# Mutating a helical minibinder against RatA

The target was the ribosome association toxin RatA from Desulfonema ishimotonii.

Target sequence: MRSMSMALTLLLLFHPALLFPQKSPRHRFSHTENTYTFSGTFRIRADPACLLTILYEFDHFRQFMSHVKDIRCTRKGTGWYEVRYRYSRIFYSAETTFRRTLDLKKWKVDYEMISIRQSGLITPDIISITGYYSLTPEADGFRVTFFQQGKLASRMLSGVFFYHAEKEAIGFLKKMRQYARTHCH

Starting binder: GLEEAKAQLADFQDKSRRAKKSLRQLRRALANGEGDEDETRDNIERTEMFIAGIAKEIPRLKRLIAALQ

The predicted pose of the binder on its target:
């Protein structure tokens, strides 16, 4: 017979975030037949320079992109860089390149897909992906926002894509929050 | 047109058949403890959703084909 009390006690001893009430990240997902928009936020008390650094810098960004393979910085300049990685799941594989741009005045990191190569049984034919990360001051901390919108060439099977896109975006938001809490304390 | 709709239906029927075969293989692997359990469960969910999505599209395509004939 296993005791849920023992498992909970061990988690509380090794994970301080489980000892205190904490709010889950908030999110909104919407879509048309062939477009989607994700917006997710969380609040954190941390230095804004640290938060912006982890959202922008490749060496930090790659740490919470754990769902992809072969992530690398391929080109860079002042206030921008391009990142390339492979996304692979059953029936679908893609290699994408994104341009990431730091806007220090607005406390934003903008991003845009600049190329994609897709293959597999499912080919959602992604035309575009754009979005941003931003910091907004609030009362005694900051609100971190993750925003993404994308467009598919066709509405066929788009509902399957949107379901998985929503689930993966929620998971990503949680990973990013955990990384920020650990790194920017 | 009609020929495009017929081709799309055949494609979706093929995708459904192949996905159902994969689902059986994944469920067998999970039952036998083969491979990474979390990855296998994730792949099962993705495959189930894919099959369900195709199932919603097939009646729509059949109605379109009937209307175009």
């Amino acid at each position: 017979m296993r005791s849920m009390s023992m498992a909970l006690t061990l988690l509380l001893l090794f994970h301080p975030a489980l000892l205190f009430p904490q709010k889950s990240p908030r999110h909104r997902f919407s879509h048309t037949e062939n477009t989607y928009t994700f917006s997710g936020t969380f609040r954190i008390r941390a230095d804004p320079a640290c938060l912006l650094t982890i959202l922008y810098e490749f060496d930090h960004f790659r740490q919470f992109m754990s769902h992809v393979k072969d992530i690398r910085c391929t080109r860079k300049g002042t206030g921008w860089y391009e990142v390339r990685y492979r996304y692979s799941r059953i029936f679908y594989s893609a290699e994408t390149t994104f341009r990431r741009t730091l806007d220090l005045k607005k406390w934003k990191v903008d991003y845009e897909m600049i190329s994609i190569r897709q293959s597999g049984l499912i080919t959602p034919d992604i035309i575009s992906i754009t979005g941003y990360y931003s910091l907004t001051p609030e009362a005694d901390g900051f609100r971190v926002t993750f925003f993404q919108q994308g467009k598919l060439a066709s509405r066929m099977l788009s509902g399957v894509f949107f379901y998985h896109a929503e689930k993966e975006a929620i998971g990503f938001l949680k990973k990013m929050r955990q990384y920020a809490r650990t790194h920017c304390h | 047109g009609l020929e495009e709709a017929k081709a799309q239906l055949a494609d979706f029927q093929d995708k459904s058949r192949r996905a159902k075969k994969s689902l059986r293989q994944l469920r067998r692997a999970l039952a036998n403890g083969e491979g990474d359990e979390d990855e296998t469960r994730d792949n099962i969910e993705r495959t189930e959703m894919f099959i369900a999505g195709i199932a919603k599209e097939i009646p729509r395509l059949k109605r379109l084909i009937a209307a175009l004939q």

Every structure and effect described here came from computational prediction, and no binding was measured.

## The contact faces of both helices

Phe12→Val + Asp42→Val was predicted to diminish binding sharply. Phe12 had rested against the target's Met156 and Leu157, while Asp42 had no consistent partner. Valine may have been too short to replace the ring, but the variant could not be placed reliably.

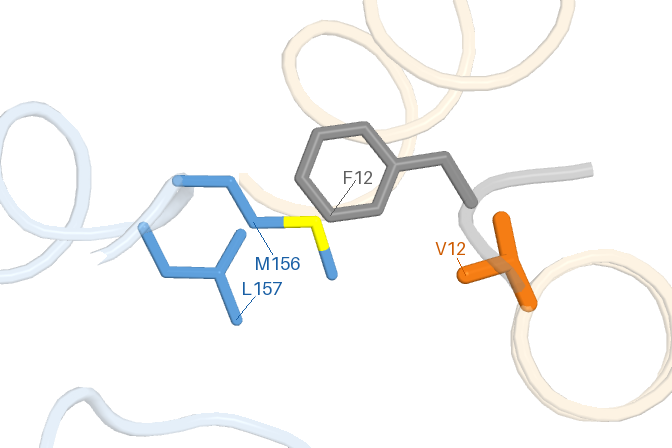
Phe12→Val near the target's Met156 and Leu157, with the old side chain gray, the new one orange and target residues blue. Each close-up shows one of several predicted models, with close polar atoms joined by dashes; some don't hold up in repeat predictions, and the text doesn't count them.

Lys15→Phe + Asp42→Phe also diminished predicted binding severely. Lys15 had lain against the target's Leu121 and hydrogen-bonded to its backbone, which a phenylalanine side chain cannot do. With no dependable pose, neither mutation could be singled out.

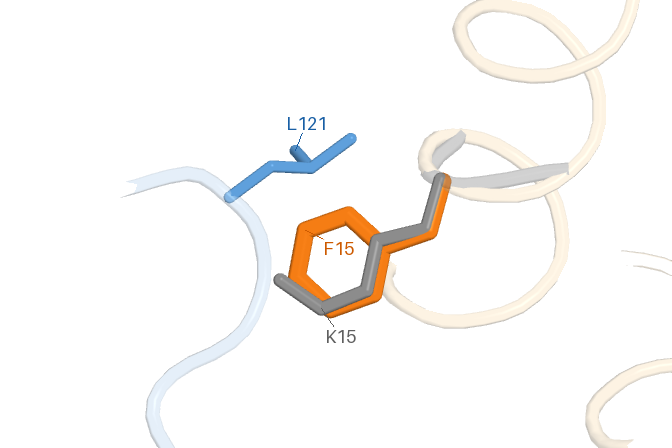
Lys15→Phe beside the target's Leu121, with the variant overlaid on the earlier design's pose.

For Ser22→His + Glu45→Met, the prediction was a large drop in binding. Ser22 had touched the target's Phe91, and Glu45 had hydrogen-bonded to its Tyr163 and formed a salt bridge with its Lys167. Methionine cannot replace that polar chemistry, a plausible cost, though the variant's position was unresolved.

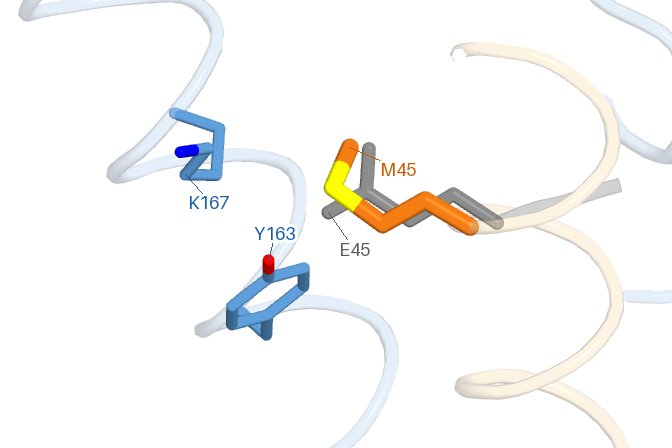
Glu45→Met with the target's Tyr163 and Lys167.

Arg18→Phe + Phe50→Lys was expected to diminish binding greatly. Arg18 had leaned on the target's Leu121, and Phe50 on its Phe91, Leu121 and Ile122. No clear binding mode emerged, perhaps because lysine brought a charge into that greasy patch.

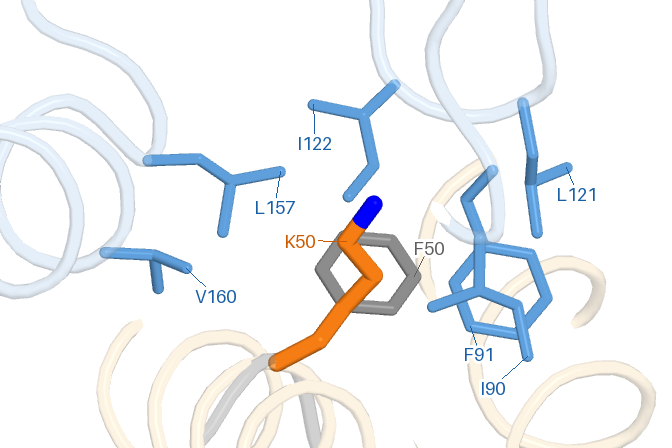
Phe50→Lys, overlaid on the earlier design's pose, among target residues including Phe91, Leu121 and Ile122.

## Around the target's Leu121 and Met156

Phe12→Tyr + Lys15→Asp diminished predicted binding. Tyrosine added a hydroxyl to the ring that had met the target's Met156 and Leu157, while aspartate removed the donor for the backbone bond to its Leu121. Either could have mattered, and the pose was uncertain.

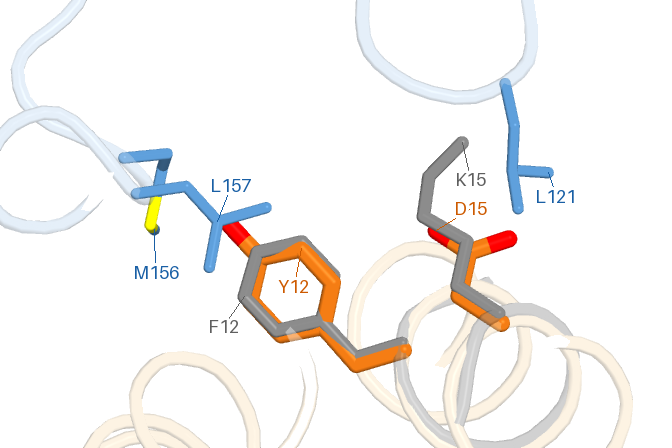
Phe12→Tyr + Lys15→Asp, overlaid on the earlier design's pose, with the target's Leu121, Met156 and Leu157.

Binding was predicted to fall steeply with Phe12→Met + Asn43→Val. The original residues had touched the target's Met156 and Leu157, and its Ile90, respectively. Both replacements were hydrophobic, yet the complex was poorly defined, so shape may have mattered as well as greasiness.

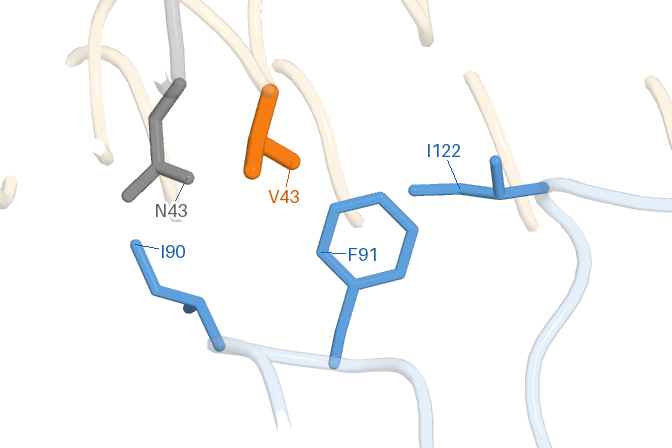
Asn43→Val near the target's Ile90, Phe91 and Ile122.

Phe12→Tyr + Arg60→Lys was likewise modelled to diminish binding. Arg60 had sat near the target's Arg155, and lysine kept that like charge. The variant had no trustworthy placement. Every Phe12 replacement had fared poorly, though always alongside another mutation.

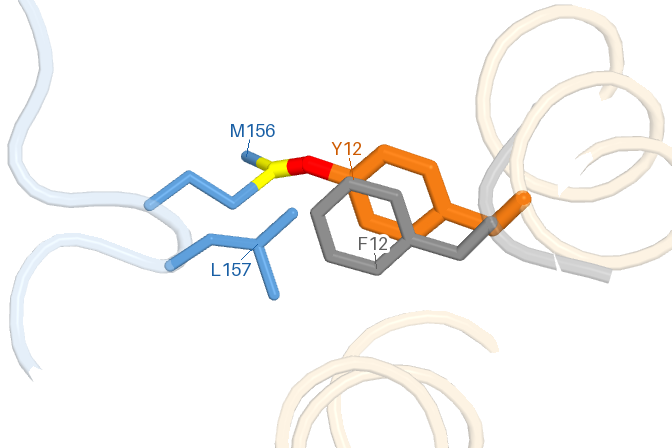
Phe12→Tyr beside the target's Met156 and Leu157.

Lys15→Arg alone diminished predicted binding. Arginine kept the positive charge, so lysine's slimmer shape may have better suited the backbone hydrogen bond to the target's Leu121. The pose was too uncertain to confirm this.

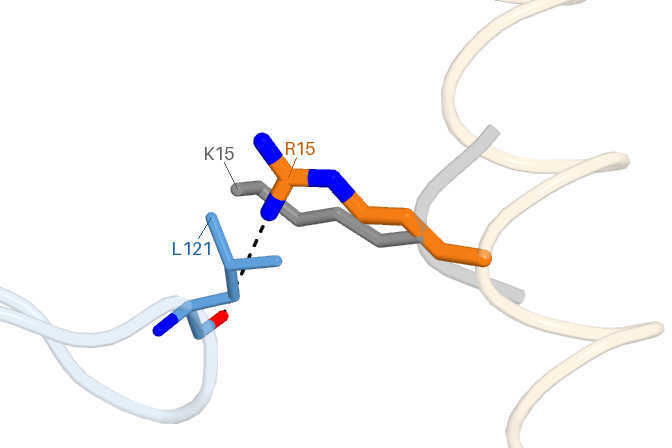
Lys15→Arg next to the target's Leu121.

## The patch around the target's Phe91 and Ile122

With Thr47→Asn + Phe50→Leu, binding was predicted to diminish. Both original residues had touched the target's Phe91. A more polar residue and a smaller one would presumably cover that ring less well, although no settled arrangement was found.

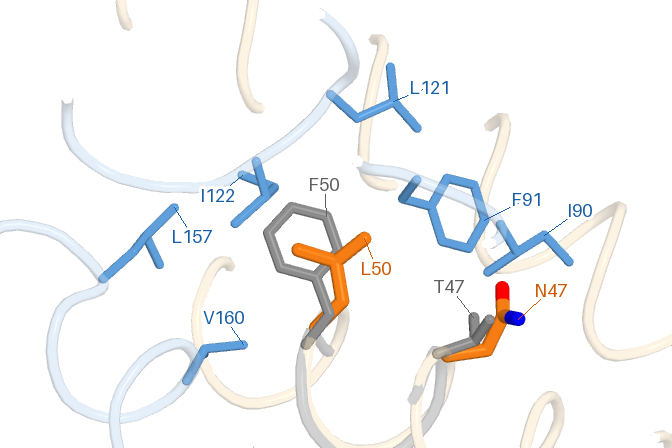
Thr47→Asn + Phe50→Leu among target residues including Phe91, Leu121 and Ile122.

Ala19→Leu + Arg46→Trp was predicted to boost binding, and this variant replaced the starting design as the current lead. Leu19 kept alanine's contact with the target's Phe91 and also reached its Leu121. Arg46 had formed a salt bridge with the target's Glu168 but sat close to its positive Arg89. Trp46 gave up that bridge and lay against Arg89 and the target's His164 without the repulsion.

Elsewhere, the binder's Asp42 paired with Arg89 and its Leu26 met the target's Ile90. Lys15 gained the target's Ile122 but lost its backbone hydrogen bond, and Phe50 left Leu121. Better charge matching and more hydrophobic coverage probably outweighed those losses.

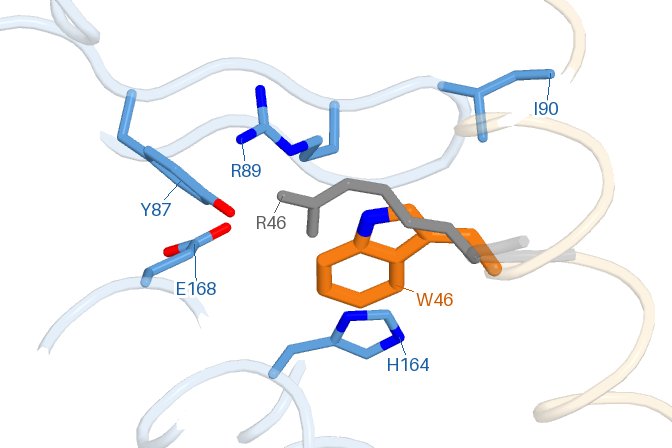
Arg46→Trp among target residues including Arg89, His164 and Glu168.

Phe50→Met + Glu57→Tyr strongly diminished predicted binding relative to the new lead. Met50 retained phenylalanine's contacts with the target's Ile122, Val160 and Phe161. Glu57 had rested on the target's Met156, whereas Tyr57 only grazed its Leu157, and Lys15 regained its hydrogen bond. These modest shifts did not explain so large a drop.

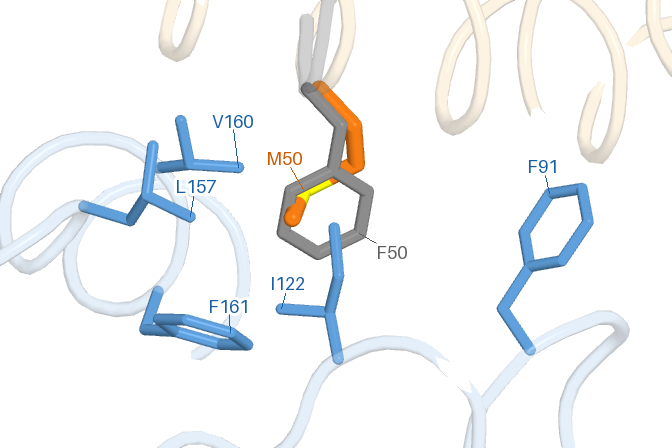
Phe50→Met among target residues including Ile122, Val160 and Phe161.

A heavy loss of binding was predicted for Lys15→Asp + Gly53→Leu. Lys15 had lain along the target's Leu121 and Ile122, and Gly53 had just brushed its Leu157. A short acid would suit those hydrophobic neighbors poorly, and leucine may have crowded position 53, but the variant could not be positioned with any certainty.

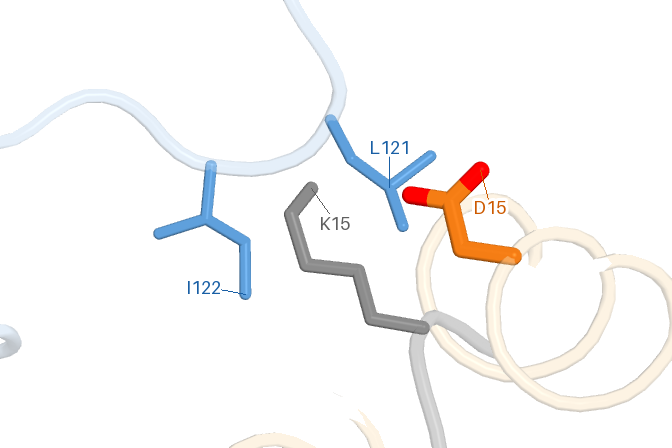
Lys15→Asp with the target's Leu121 and Ile122.

Gln13→Lys + Ser22→Ile boosted predicted binding, and both mutations joined the current lead. Position 13 had no lasting target contact before or after. Ser22 had touched the target's Phe91, while Ile22 settled against its Ile90, a natural hydrophobic match. Trp46 gained Phe91 and left the target's Arg89, and the binder's Leu19 and Thr47 lost Phe91. Ile22 was the likelier contributor, though it was not tested alone.

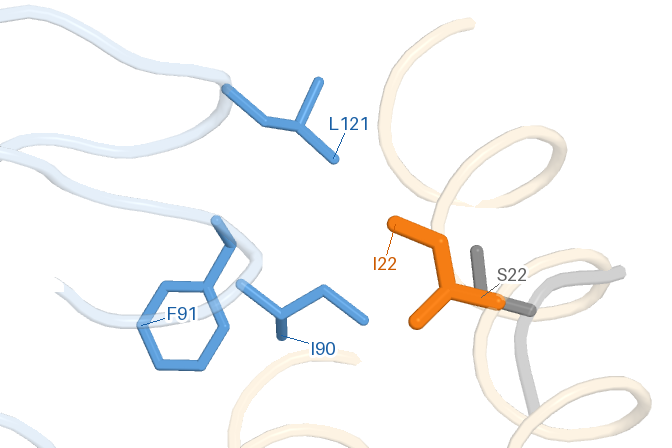
Ser22→Ile near the target's Ile90, Phe91 and Leu121.

## Helix 2 beside the target's Val160 and His164

Gly53→Ala was predicted to boost binding and was carried forward. Alanine kept the faint contact with the target's Leu157 and added another with its Val160, while the binder's Met49 gained the target's His164. A methyl group may have filled a small gap without leucine's bulk, and alanine also stabilizes helices better than glycine.

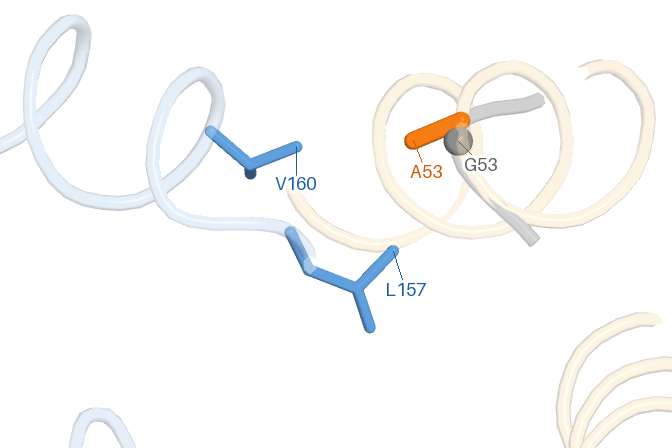
Gly53→Ala beside the target's Leu157 and Val160.

Trp46→Arg + Phe50→Leu diminished predicted binding drastically. Arg46 restored the salt bridge to the target's Glu168, but also the repulsion with its Arg89, and lost tryptophan's contacts with its Val160 and Phe161. Leu50 no longer reached the target's Leu157 or Phe161. The binder's Asp42 lost its bridge to Arg89, and its Glu45 and Met49 came away from the target's His164.

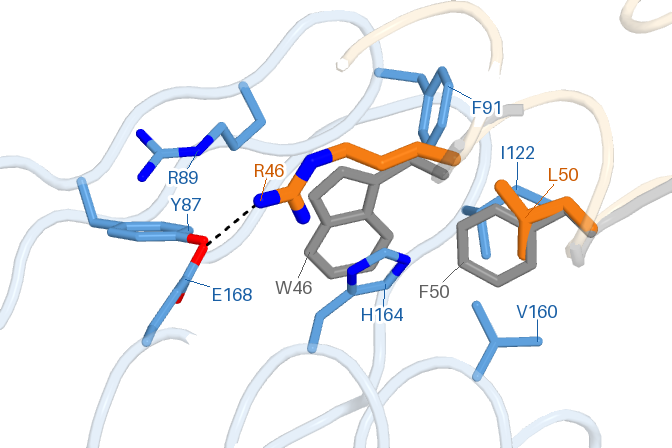
Trp46→Arg + Phe50→Leu among target residues including Arg89, Phe91, Val160 and Glu168.

By itself, Trp46→Arg was predicted to diminish binding, though less severely. Arginine again paired with the target's Glu168, but lost its Phe91, Val160 and Phe161. The same Asp42, Glu45 and Met49 contacts disappeared. Leu19 regained Phe91, while the binder's Arg60 approached the target's like-charged Arg155. Tryptophan's broad ring was apparently worth more than the salt bridge, and the milder drop suggested that Phe50→Leu had added a cost of its own.

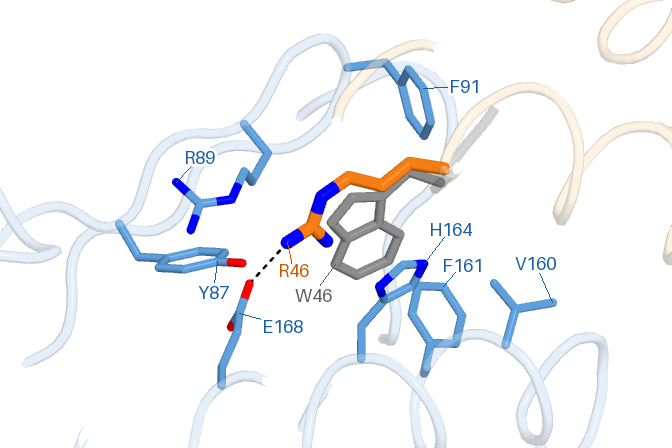
Trp46→Arg among target residues including Arg89, Phe91, Phe161 and Glu168.

## Helix 1 along the target's Ile90 and Leu121

Lys15→Tyr + Leu26→Phe was expected to diminish binding substantially. In the current lead, Lys15 hydrogen-bonded to the backbone of the target's Leu121 and touched its Ile122, whereas Tyr15 only lay against Leu121. Phe26 kept leucine's contact with the target's Ile90, but the binder's Asn43 lost Ile90 and its Leu19 lost Ile122. The larger rings may have disturbed the neighboring fit.

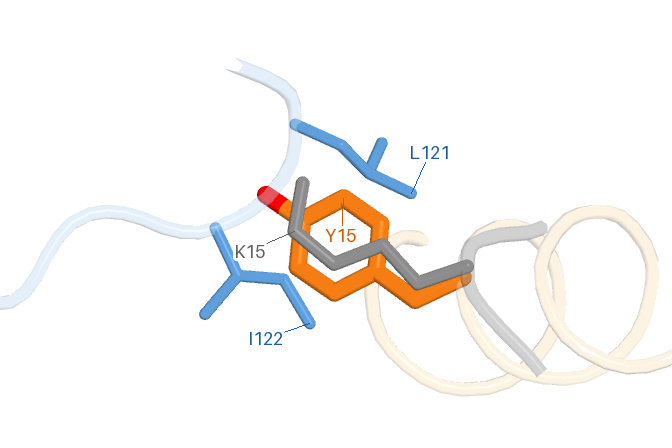
Lys15→Tyr with the target's Leu121 and Ile122.

## The whole interface

The best design carried Gln13→Lys + Ala19→Leu + Ser22→Ile + Arg46→Trp + Gly53→Ala. It was predicted to bind far better than the starting design, with a confidently modelled interface.

Final binder: GLEEAKAQLADFKDKSRRLKKILRQLRRALANGEGDEDETRDNIEWTEMFIAAIAKEIPRLKRLIAALQ

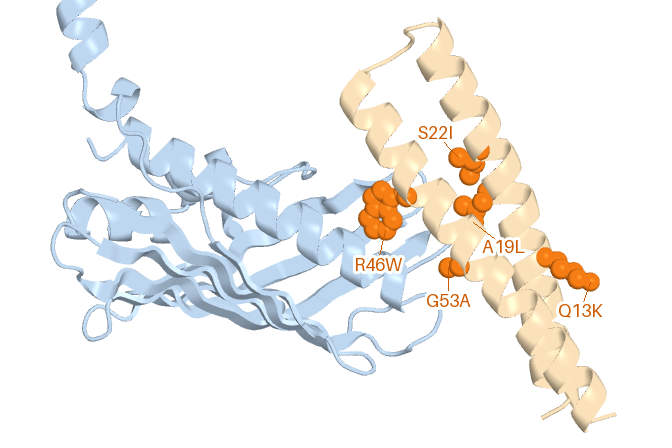
The final complex, with the target pale blue, the binder pale orange and side chains that differ from the start as orange spheres.

The predictions favored an aromatic center on the binder's helix 2. Trp46 covered the target's Arg89, Phe91, Val160, Phe161 and His164, while Phe50 met its Phe91, Ile122, Leu157, Val160 and Phe161. Met49 and Ile54 extended that hydrophobic surface, and alanine suited position 53. At the edge, acidic Asp42 and Glu45 complemented the target's Arg89 and Lys167, with Glu45 also hydrogen-bonding to its Tyr163.

On helix 1, the predictions favored aliphatic Leu19, Ile22 and Leu26 against the target's Leu121, Ile122 and Ile90, and Phe12 against its Met156 and Leu157. Lys15 supplied a backbone hydrogen bond to Leu121, and every variant replacing it fared worse.

The clearest things to avoid were arginine at binder positions 15 and 46 and leucine at 50. Replacing Phe12 or Glu45, or putting bulk at 53, also looked unfavorable in the predictions, though that evidence came only from paired mutations.